Designing a minibinder against the ADP-ribose pyrophosphatase YjhB

The target was YjhB, a NUDIX family enzyme from Chloroflexota: MIRHFTVSAFVSTTEATLLHWHAKNQMWLPPGGHVEANEDTIQAAHREVLEETGLTVAILPTAPPFDYAEPPQLPAPVTIMVEDIAEHPVDGRHQHIDSIYFTRPQPPEQPIQEGWAWVSAEALRANTPLSASEGAPAVEIAEDVRVLGLASIERAAEPR

The starting design was a minibinder of 64 residues: PIHDEYDPDGTVDVQSPEGRQRRKERVLKVLIEQYEYYRKEGGEEDLNQFLDSLKYVKDFLESN

Structure prediction before any mutation:
């Protein structure tokens, strides 16, 4: 079984999380993608958010760092999940080992690339189907994205 | 969540030298657009926060 390492970086305010309609996968997704050969997971999280949404962000710590000087610490992911990827024409069947980060926009007000929508905590709780554009069918957000999106909003509302 | 690299043309392997170059060009385009936003609309602190974030993409942009 081939495995790829990926990140998902939820970008949230105190009220909403940032999702887009991913046409290829036919689902609502946060920013994310593969960790490149010369990146750690934090670099990948920042790069994927910037590349896809145009936003710069702060990673929200999962836990305070341990008290030592060397080697340098990276913020820990909130969780790590295993995702089964259906047979792909290029890669075949494989898995993603996906490290999850919660972030907030920094600075708070920034322009966002086309296709991204702020999805409210209320919509996530209600499991409200969303349409990508006027006239498009409304599609529910997957359970993991709803659960993690809500947790990200709650985390963004906490002090530091 | 399940992610795949955005590949609207489907004609370039995103991990090939050509595919990697296209992704670098997209990141550079986004950085230029964001820089122009902060120069026109943002304050000095917002611009400094944006510029500090470049450290996270440097290695990707410099990779072969």
């Amino acid at each position: 079984m081939i495995r790829h390492f990926t990140v998902s970086a939820f970008v949230s305010t105190t009220e909403a999380t940032l999702l887009h309609w991913h046409a290829k996968n036919q689902m609502w997704l946060p920013p994310g993608g593969h960790v490149e050969a010369n990146e750690d997971t934090i670099q990948a999280a920042h790069r994927e958010v910037l590349e896809e949404t145009g936003l710069t962000v702060a990673i929200l710590p999962t836990a305070p760092p341990f008290d030592y000087a060397e080697p340098p610490q990276l913020p820990a992911p909130v969780t790590i999940m295993v995702e089964d990827i259906a047979e792909h024409p290029v890669d075949g069947r494989h898995q993603h080992i996906d490290s999850i980060y919660f972030t907030r926009p920094q600075p708070p007000e920034q322009p966002i690339q086309e296709g991204w929508a702020w999805v409210s905590a209320e919509a996530l709780r209600a499991n409200t189907p969303l349409s990508a554009s006027e006239g498009a069918p409304a599609v529910e957000i997957a359970e993991d994205v709803r659960v993690l999106g809500l947790a990200s909003i709650e985390r963004a509302a906490e002090p530091r | 969540p399940i992610h795949d690299e955005y590949d609207p043309d489907g004609t370039v392997d995103v991990q090939s030298p050509e595919g990697r170059q296209r992704r670098k060009e997209r990141v550079l385009k986004v950085l230029i657009e964001q820089y122009e936003y902060y120069r026109k609309e943002g304050g000095e602190e917002d611009l400094n926060q944006f510029l500090d974030s470049l450290k996270y993409v440097k290695d990707f942009l410099e990779s072969n």

The site stretched across several parts of the target. The binder's N-terminal loop lay among target residues Ser8, Pro30, His34, Met81 and Glu83. Its first helix ran past target Glu36, Leu50 and Glu51 toward Gly54 and the loop from Gln106 to Gln113. Its second helix returned over target Thr56, His46 and Arg47.

Every structure and outcome here was computed rather than measured, so effects on binding are best read as plausible estimates. Each variant was made from the running best, initially the starting design, and compared with it.

1. With L31K, the modelled interface deteriorated. Leu31, in the binder's first helix, had rested against target Leu50. Lysine exchanged that hydrophobic contact for a hydrogen bond to the backbone of target Gly54, while the salt bridge between binder Arg23 and target Glu36 disappeared. New hydrogen bonds elsewhere did not compensate, suggesting that a nonpolar side chain was the better neighbour for Leu50. The replacement was dropped.

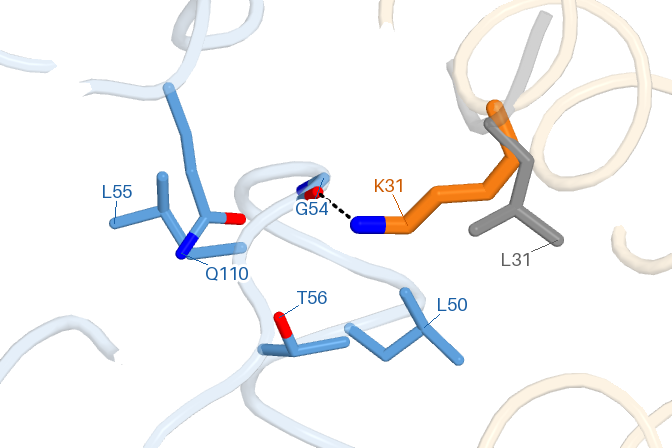
L31K near target Leu50, Gly54 and Thr56, with the old binder laid onto the new pose, the old side chain in gray, the new one in orange and target residues in blue. Only one of the repeated predictions is pictured each time, with dashes for its possible hydrogen bonds; the text goes by what most predictions agree on, which may be fewer bonds.

2. R26Y and Y38T together left the modelled interface about the same, and neither was kept. In the first helix, Tyr26 lay against target Glu51 as arginine had, but hydrogen-bonded to target Gln113 instead of the Glu51 backbone. The shorter Thr38 only grazed target Pro107 and lacked the tyrosine's hydrogen bond to target Gln110. Either the lost contacts mattered little, or the changes offset one another.

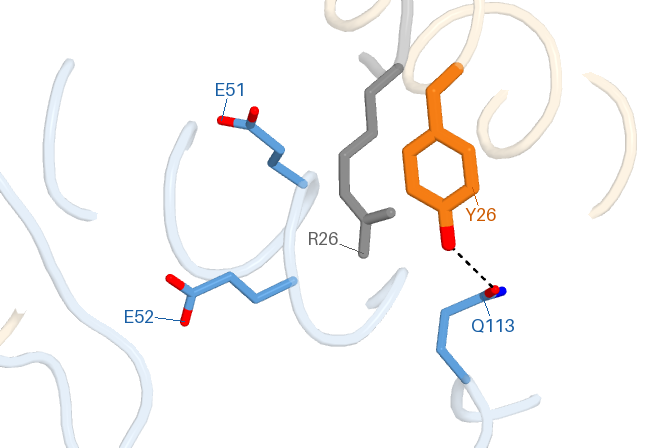
R26Y beside target Glu51, Glu52 and Gln113.

3. Combining I2T with E33A made no appreciable difference. In the N-terminal loop, threonine gave up the isoleucine's packing against target Glu83 and Ile85, and its backbone hydrogen bond moved from target Asn25 to Glu83. Ala33, in the first helix, could not supply the glutamate's hydrogen bond to target Gln113. Neither original side chain appeared essential, and the starting design remained the running best.

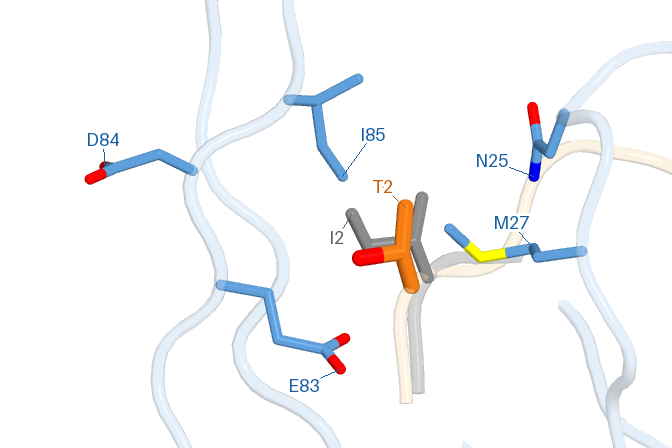
I2T among target Asn25, Met27, Glu83 and Ile85.

4. The modelled interface held level under H3Y. His3, in the binder's N-terminal loop, had hydrogen-bonded to target Ser8 and fitted against Leu29, Pro30 and Gly32. The larger tyrosine made only glancing contacts, including with target Leu29 and Glu83. Binder Ile2 rearranged and binder Tyr6 met target Glu52, but the contacts did not clearly explain why the loss was tolerated. Histidine stayed.

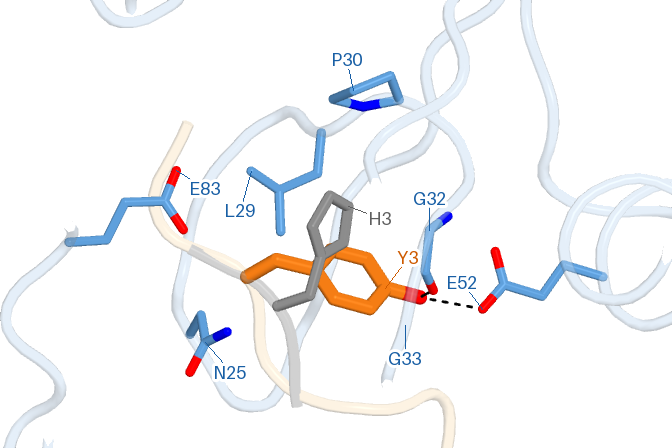
H3Y with target Asn25, Leu29, Pro30, Gly32 and Glu83.

5. F60I made the modelled interface deteriorate sharply and was discarded. Phe60, near the end of the binder's second helix, had lain against target Glu36 and Arg47. With isoleucine, the binder could not be placed reliably, so no new contacts could be described. An aromatic ring offers a broad, flat surface to an arginine side chain, and the smaller, branched isoleucine probably could not reproduce that fit.

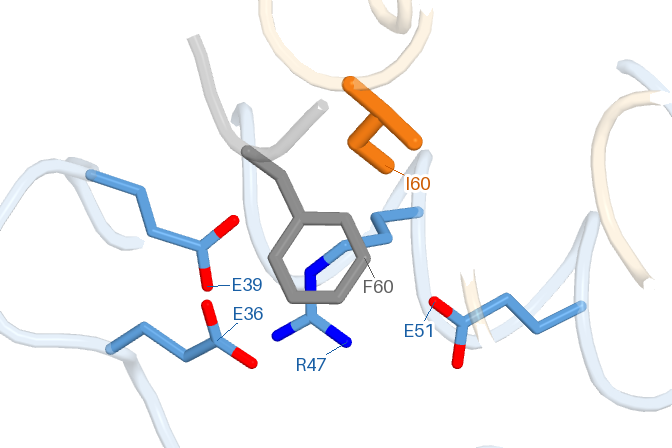
F60I near target Glu36, Glu39, Arg47 and Glu51.

6. The pair P1F and Y56S caused the modelled interface to deteriorate. At the binder's N-terminus, Phe1 retained the proline's neighbours, reached others including target Phe10 and Leu148, and formed backbone hydrogen bonds with target His96 and Asp98. Next to it, however, binder Ile2 lost its bond to target Asn25. In the second helix, Ser56 still met target His46 but no longer covered Ile42 as tyrosine had. Either replacement could have been responsible, and both were dropped.

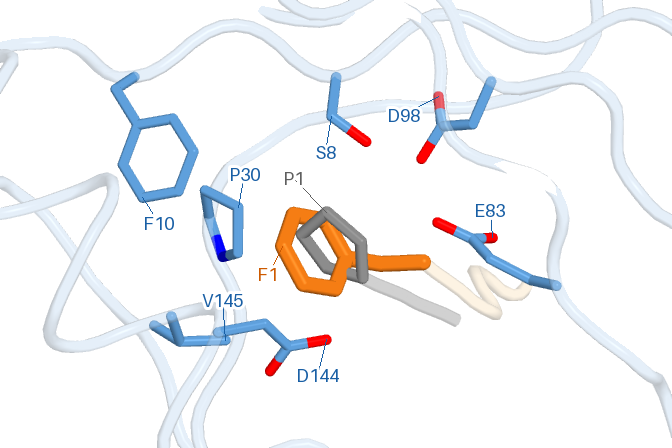
P1F among target Ser8, Phe10, Pro30, Asp98 and Val145.

7. A large deterioration of the modelled interface followed R23K with F60L. Binder Arg23, in the first helix, had formed a salt bridge with target Glu36, which binder Phe60 also touched. The variant had no dependable placement and was set aside. Lysine's share could not be separated, but the resemblance to F60I suggested that an aliphatic side chain was a poor substitute for the ring at position 60.

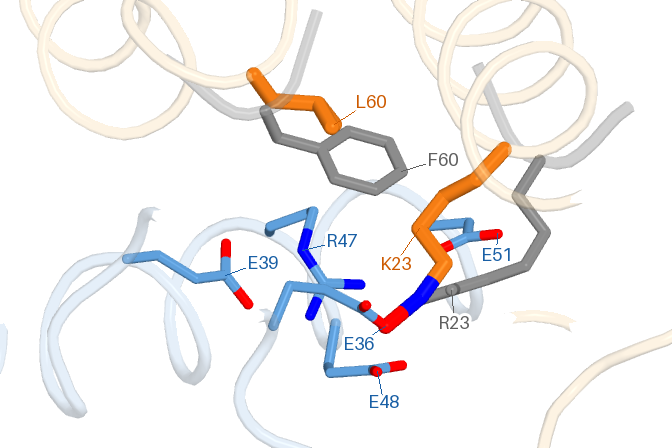
R23K and F60L near target Glu36, Glu39, Arg47 and Glu48.

8. With Q34R, the modelled interface improved. Gln34, in the binder's first helix, had touched target Gly54 and Pro111 and hydrogen-bonded to the Gly54 backbone. Arginine preserved all of this and added a bond to the Pro111 backbone. Its length and hydrogen-bond donors probably suited it to bridging carbonyl oxygens on separate target loops. Elsewhere, binder Arg26 exchanged its bond to the backbone of target Glu51 for a salt bridge with that residue. This variant became the running best.

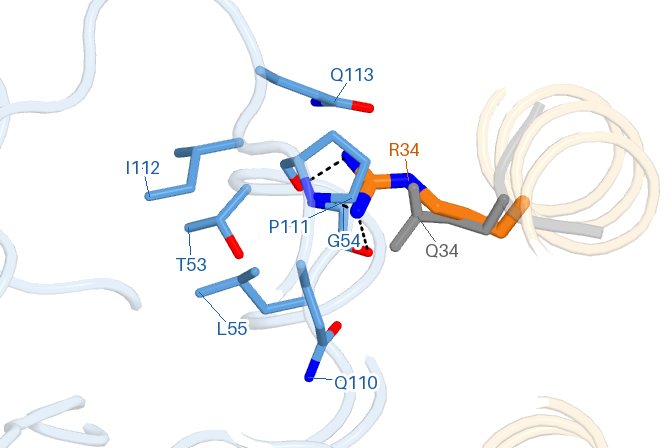
Q34R beside target Gly54, Gln110, Pro111 and Gln113.

9. When I2Y and F50V were made together, the modelled interface deteriorated greatly. Binder Tyr2 leaned on target Met27 and Ile85 but lacked the isoleucine's backbone hydrogen bonds to target Asn25 and Glu83. In the second helix, Val50 lost the phenylalanine's contact with target Thr56, as did nearby binder Ser53. Valine may have been too short to seat that helix, although the altered loop could also have contributed. Neither replacement was retained.

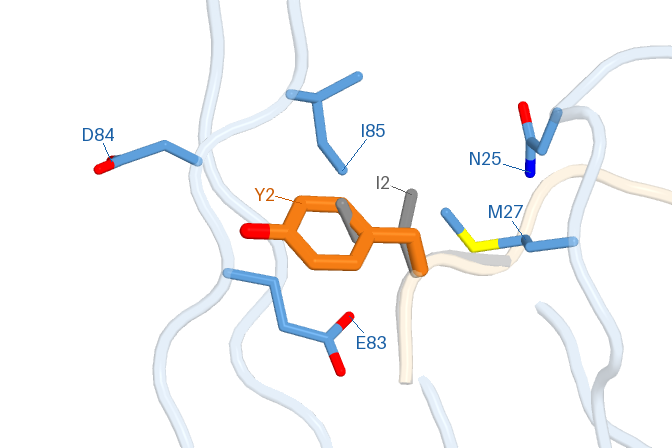
I2Y with target Asn25, Met27, Glu83 and Ile85.

10. E5D combined with R34Q made the modelled interface deteriorate, leaving the running best in place. In the N-terminal loop, Asp5 reproduced the glutamate's contacts with target His34 and remained near the like charges of target Glu36 and Glu48. Returning binder position 34 to glutamine removed the hydrogen bond to the backbone of target Pro111. Because this reversed the single replacement of variant 8, it was the likelier cause.

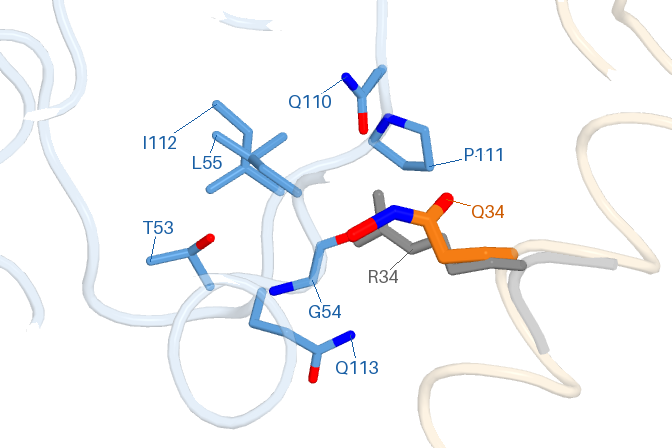
R34Q beside target Gly54, Gln110, Pro111 and Gln113.

11. P1Y left the modelled interface essentially unchanged and was not adopted. Binder Tyr1 kept most of the proline's neighbours, hydrogen-bonded to target Asp144 and made backbone bonds to target Glu83, His96 and Asp98, while binder Ile2 lost its hold on Glu83. Added contacts thus brought no predicted advantage. Tolerance of a ring here also hinted that Y56S had been the costlier part of variant 6.

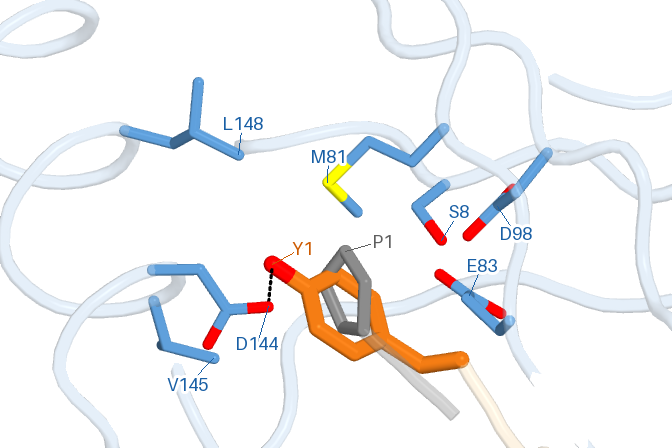
P1Y among target Ser8, Met81, Glu83, Asp98 and Asp144.

12. The modelled interface deteriorated with R20P and Y38I, and both were dropped. Binder Pro20 lost the arginine's contact with target Glu36. Binder Ile38 scarcely reached target Pro107 and could not make the tyrosine's hydrogen bond to target Gln110. Similar losses at position 38 had been tolerated in variant 2, so proline, which lacks a backbone amide hydrogen, may have disturbed the first helix. No variant isolated that effect.

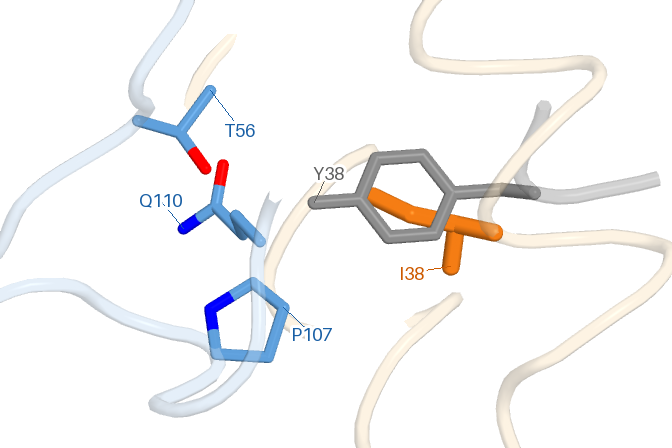
Y38I near target Thr56, Pro107 and Gln110.

13. Little changed overall with E5D and Q15N, and neither was carried forward. Binder Asp5 still hydrogen-bonded to target His34, now also bonded to target His4, His94 and His96, and no longer sat close to target Glu36 and Glu48. Binder loop position 15 remained peripheral with either amide. Aspartate therefore seemed acceptable at position 5, supporting the view that R34Q had caused the setback in variant 10.

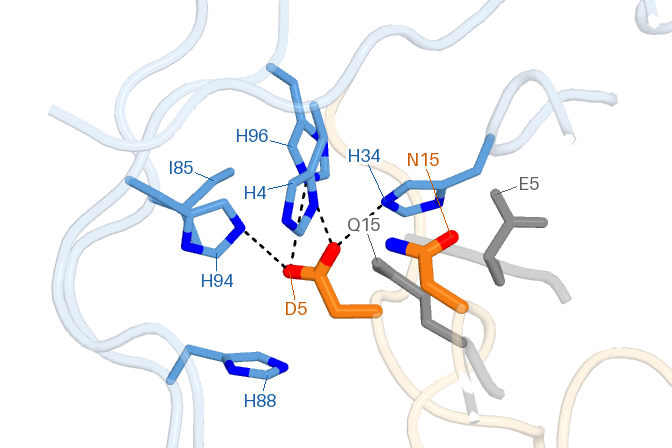
E5D and Q15N near target His4, His34, His88, His94 and His96, with the old binder laid onto the new pose.

14. L31I together with G42R improved the modelled interface. Binder Ile31 preserved the leucine's hydrophobic contact with target Leu50. Gly42, in the loop between the binder's helices, had made no lasting contact, whereas arginine reached the backbone of target Pro108 and Glu109 and hydrogen-bonded to it. That new attachment was the more visible explanation, though neither replacement was tested alone. Both entered the running best alongside Arg34.

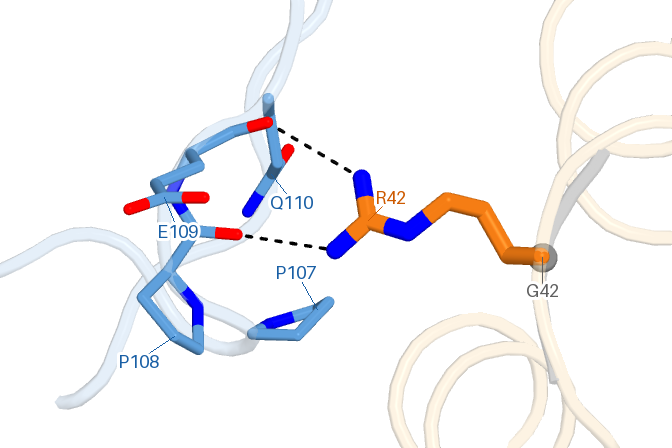
G42R beside target Pro107, Pro108, Glu109 and Gln110.

15. After R26F, the modelled interface was much as before. Phenylalanine still lay against target Glu51 but could not form the arginine's salt bridge, and binder Arg20 gained packing against target Glu36. Together with the tyrosine in variant 2, this suggested that a large side chain at binder position 26 could serve without a positive charge. The running best kept arginine.

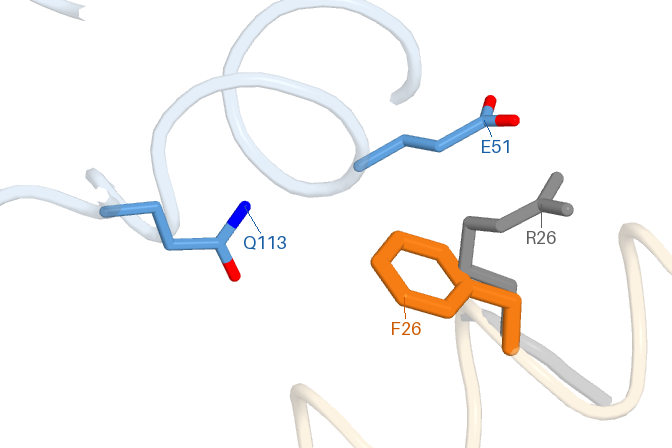
R26F next to target Glu51 and Gln113.

16. I2H and R23H had no clear net effect and were not kept. Binder His2 retained the backbone bond to target Asn25 and the contact with Ile85, touching target Met27 in place of Glu83. Binder His23 lost the salt bridge to target Glu36 but hydrogen-bonded to target Arg47 and Glu51. These bonds, and relief from having a positive charge beside Arg47, may have balanced the loss.

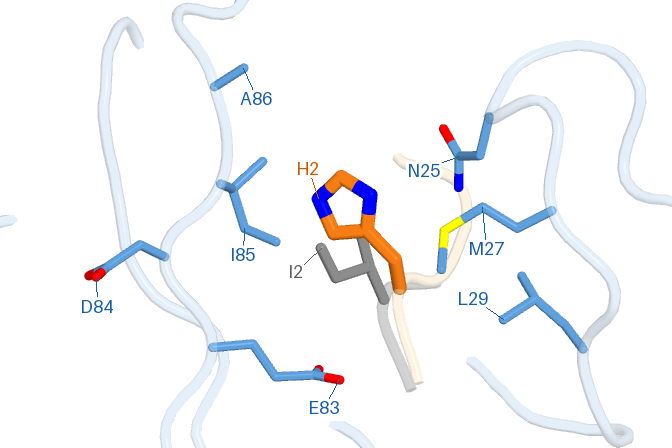
I2H among target Asn25, Met27, Glu83 and Ile85.

17. With D13M and L54Y, the modelled interface stayed comparable, and the running best stood. Binder Met13 brushed target His88 and Val90 from a loop position where aspartate had had no regular partner. In the second helix, Tyr54 lost the leucine's faint contact with target Leu50. Although some polar contacts shifted elsewhere, both positions seemed too marginal to have much influence.

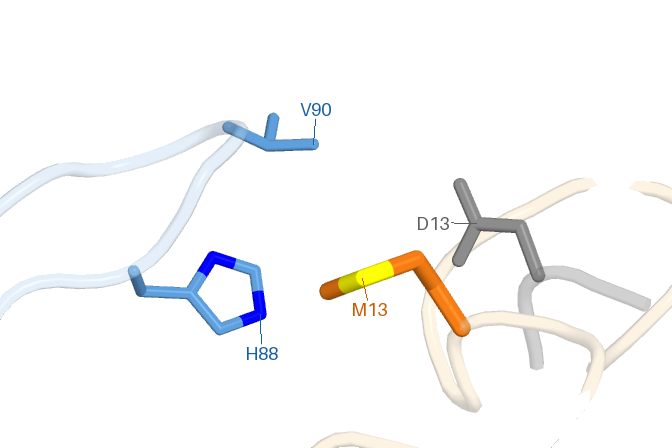
D13M near target His88 and Val90.

18. R34L caused the modelled interface to deteriorate severely and was rejected. Leucine still touched target Gly54 but lost the packing against target Pro111 and the hydrogen bonds to both backbones. Binder Arg42 also lost its bond to target Pro108. The order at position 34, arginine above glutamine and leucine far below arginine, was consistent with a need for reach and hydrogen-bond donors.

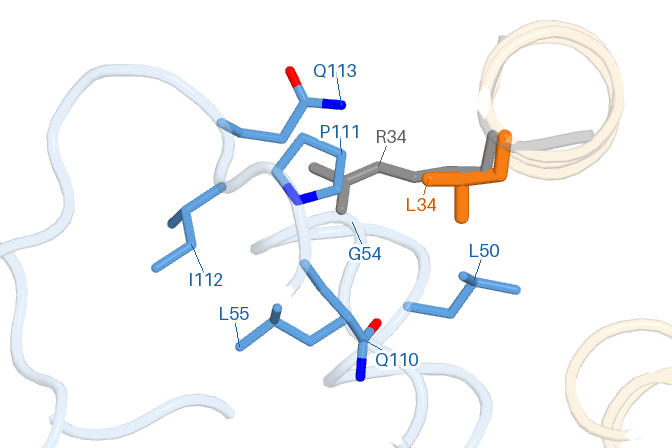
R34L with target Leu50, Gly54, Gln110 and Pro111.

The best design overall was variant 14, which carried L31I, Q34R and G42R. Its interface was predicted with confidence and was far better than that modelled for the start.

Its sequence was: PIHDEYDPDGTVDVQSPEGRQRRKERVLKVIIERYEYYRKERGEEDLNQFLDSLKYVKDFLESN

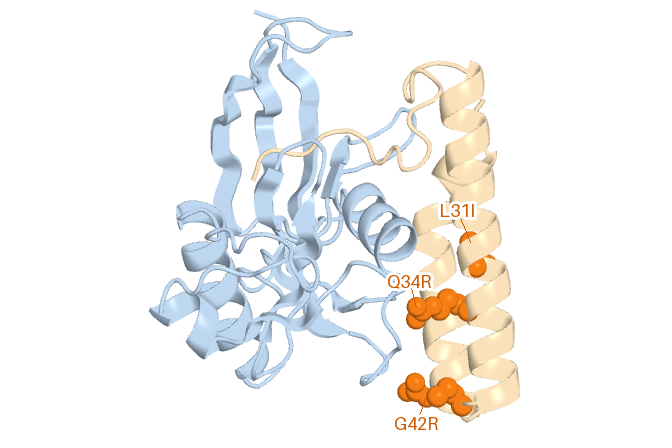
The whole final complex, with the target in pale blue, the binder in pale orange and the side chains that differ from the start as orange spheres.

The predictions favored a binder that offered long hydrogen-bond donors to the exposed backbone of the target's loops. The clearest case was binder Arg34, spanning target Gly54 and Pro111. Binder Arg42 used similar chemistry at target Pro108 and Glu109, though its benefit appeared only together with Ile31. The predictions also favored phenylalanine at binder position 60, against target Glu36 and Arg47, and leucine or isoleucine at position 31, against target Leu50. Paired replacements gave more tentative support for keeping binder Phe50 over target Thr56 and binder Tyr56 over target Ile42 and His46.

Binder positions 1, 2, 3, 5, 23 and 26 each accepted some alternatives without a predicted gain. The choices most clearly disfavored were leucine at position 34, isoleucine at position 60 and lysine at position 31. With less certainty, the predictions also argued against leucine at position 60, proline at position 20, tyrosine at position 2 and small side chains at positions 50 and 56.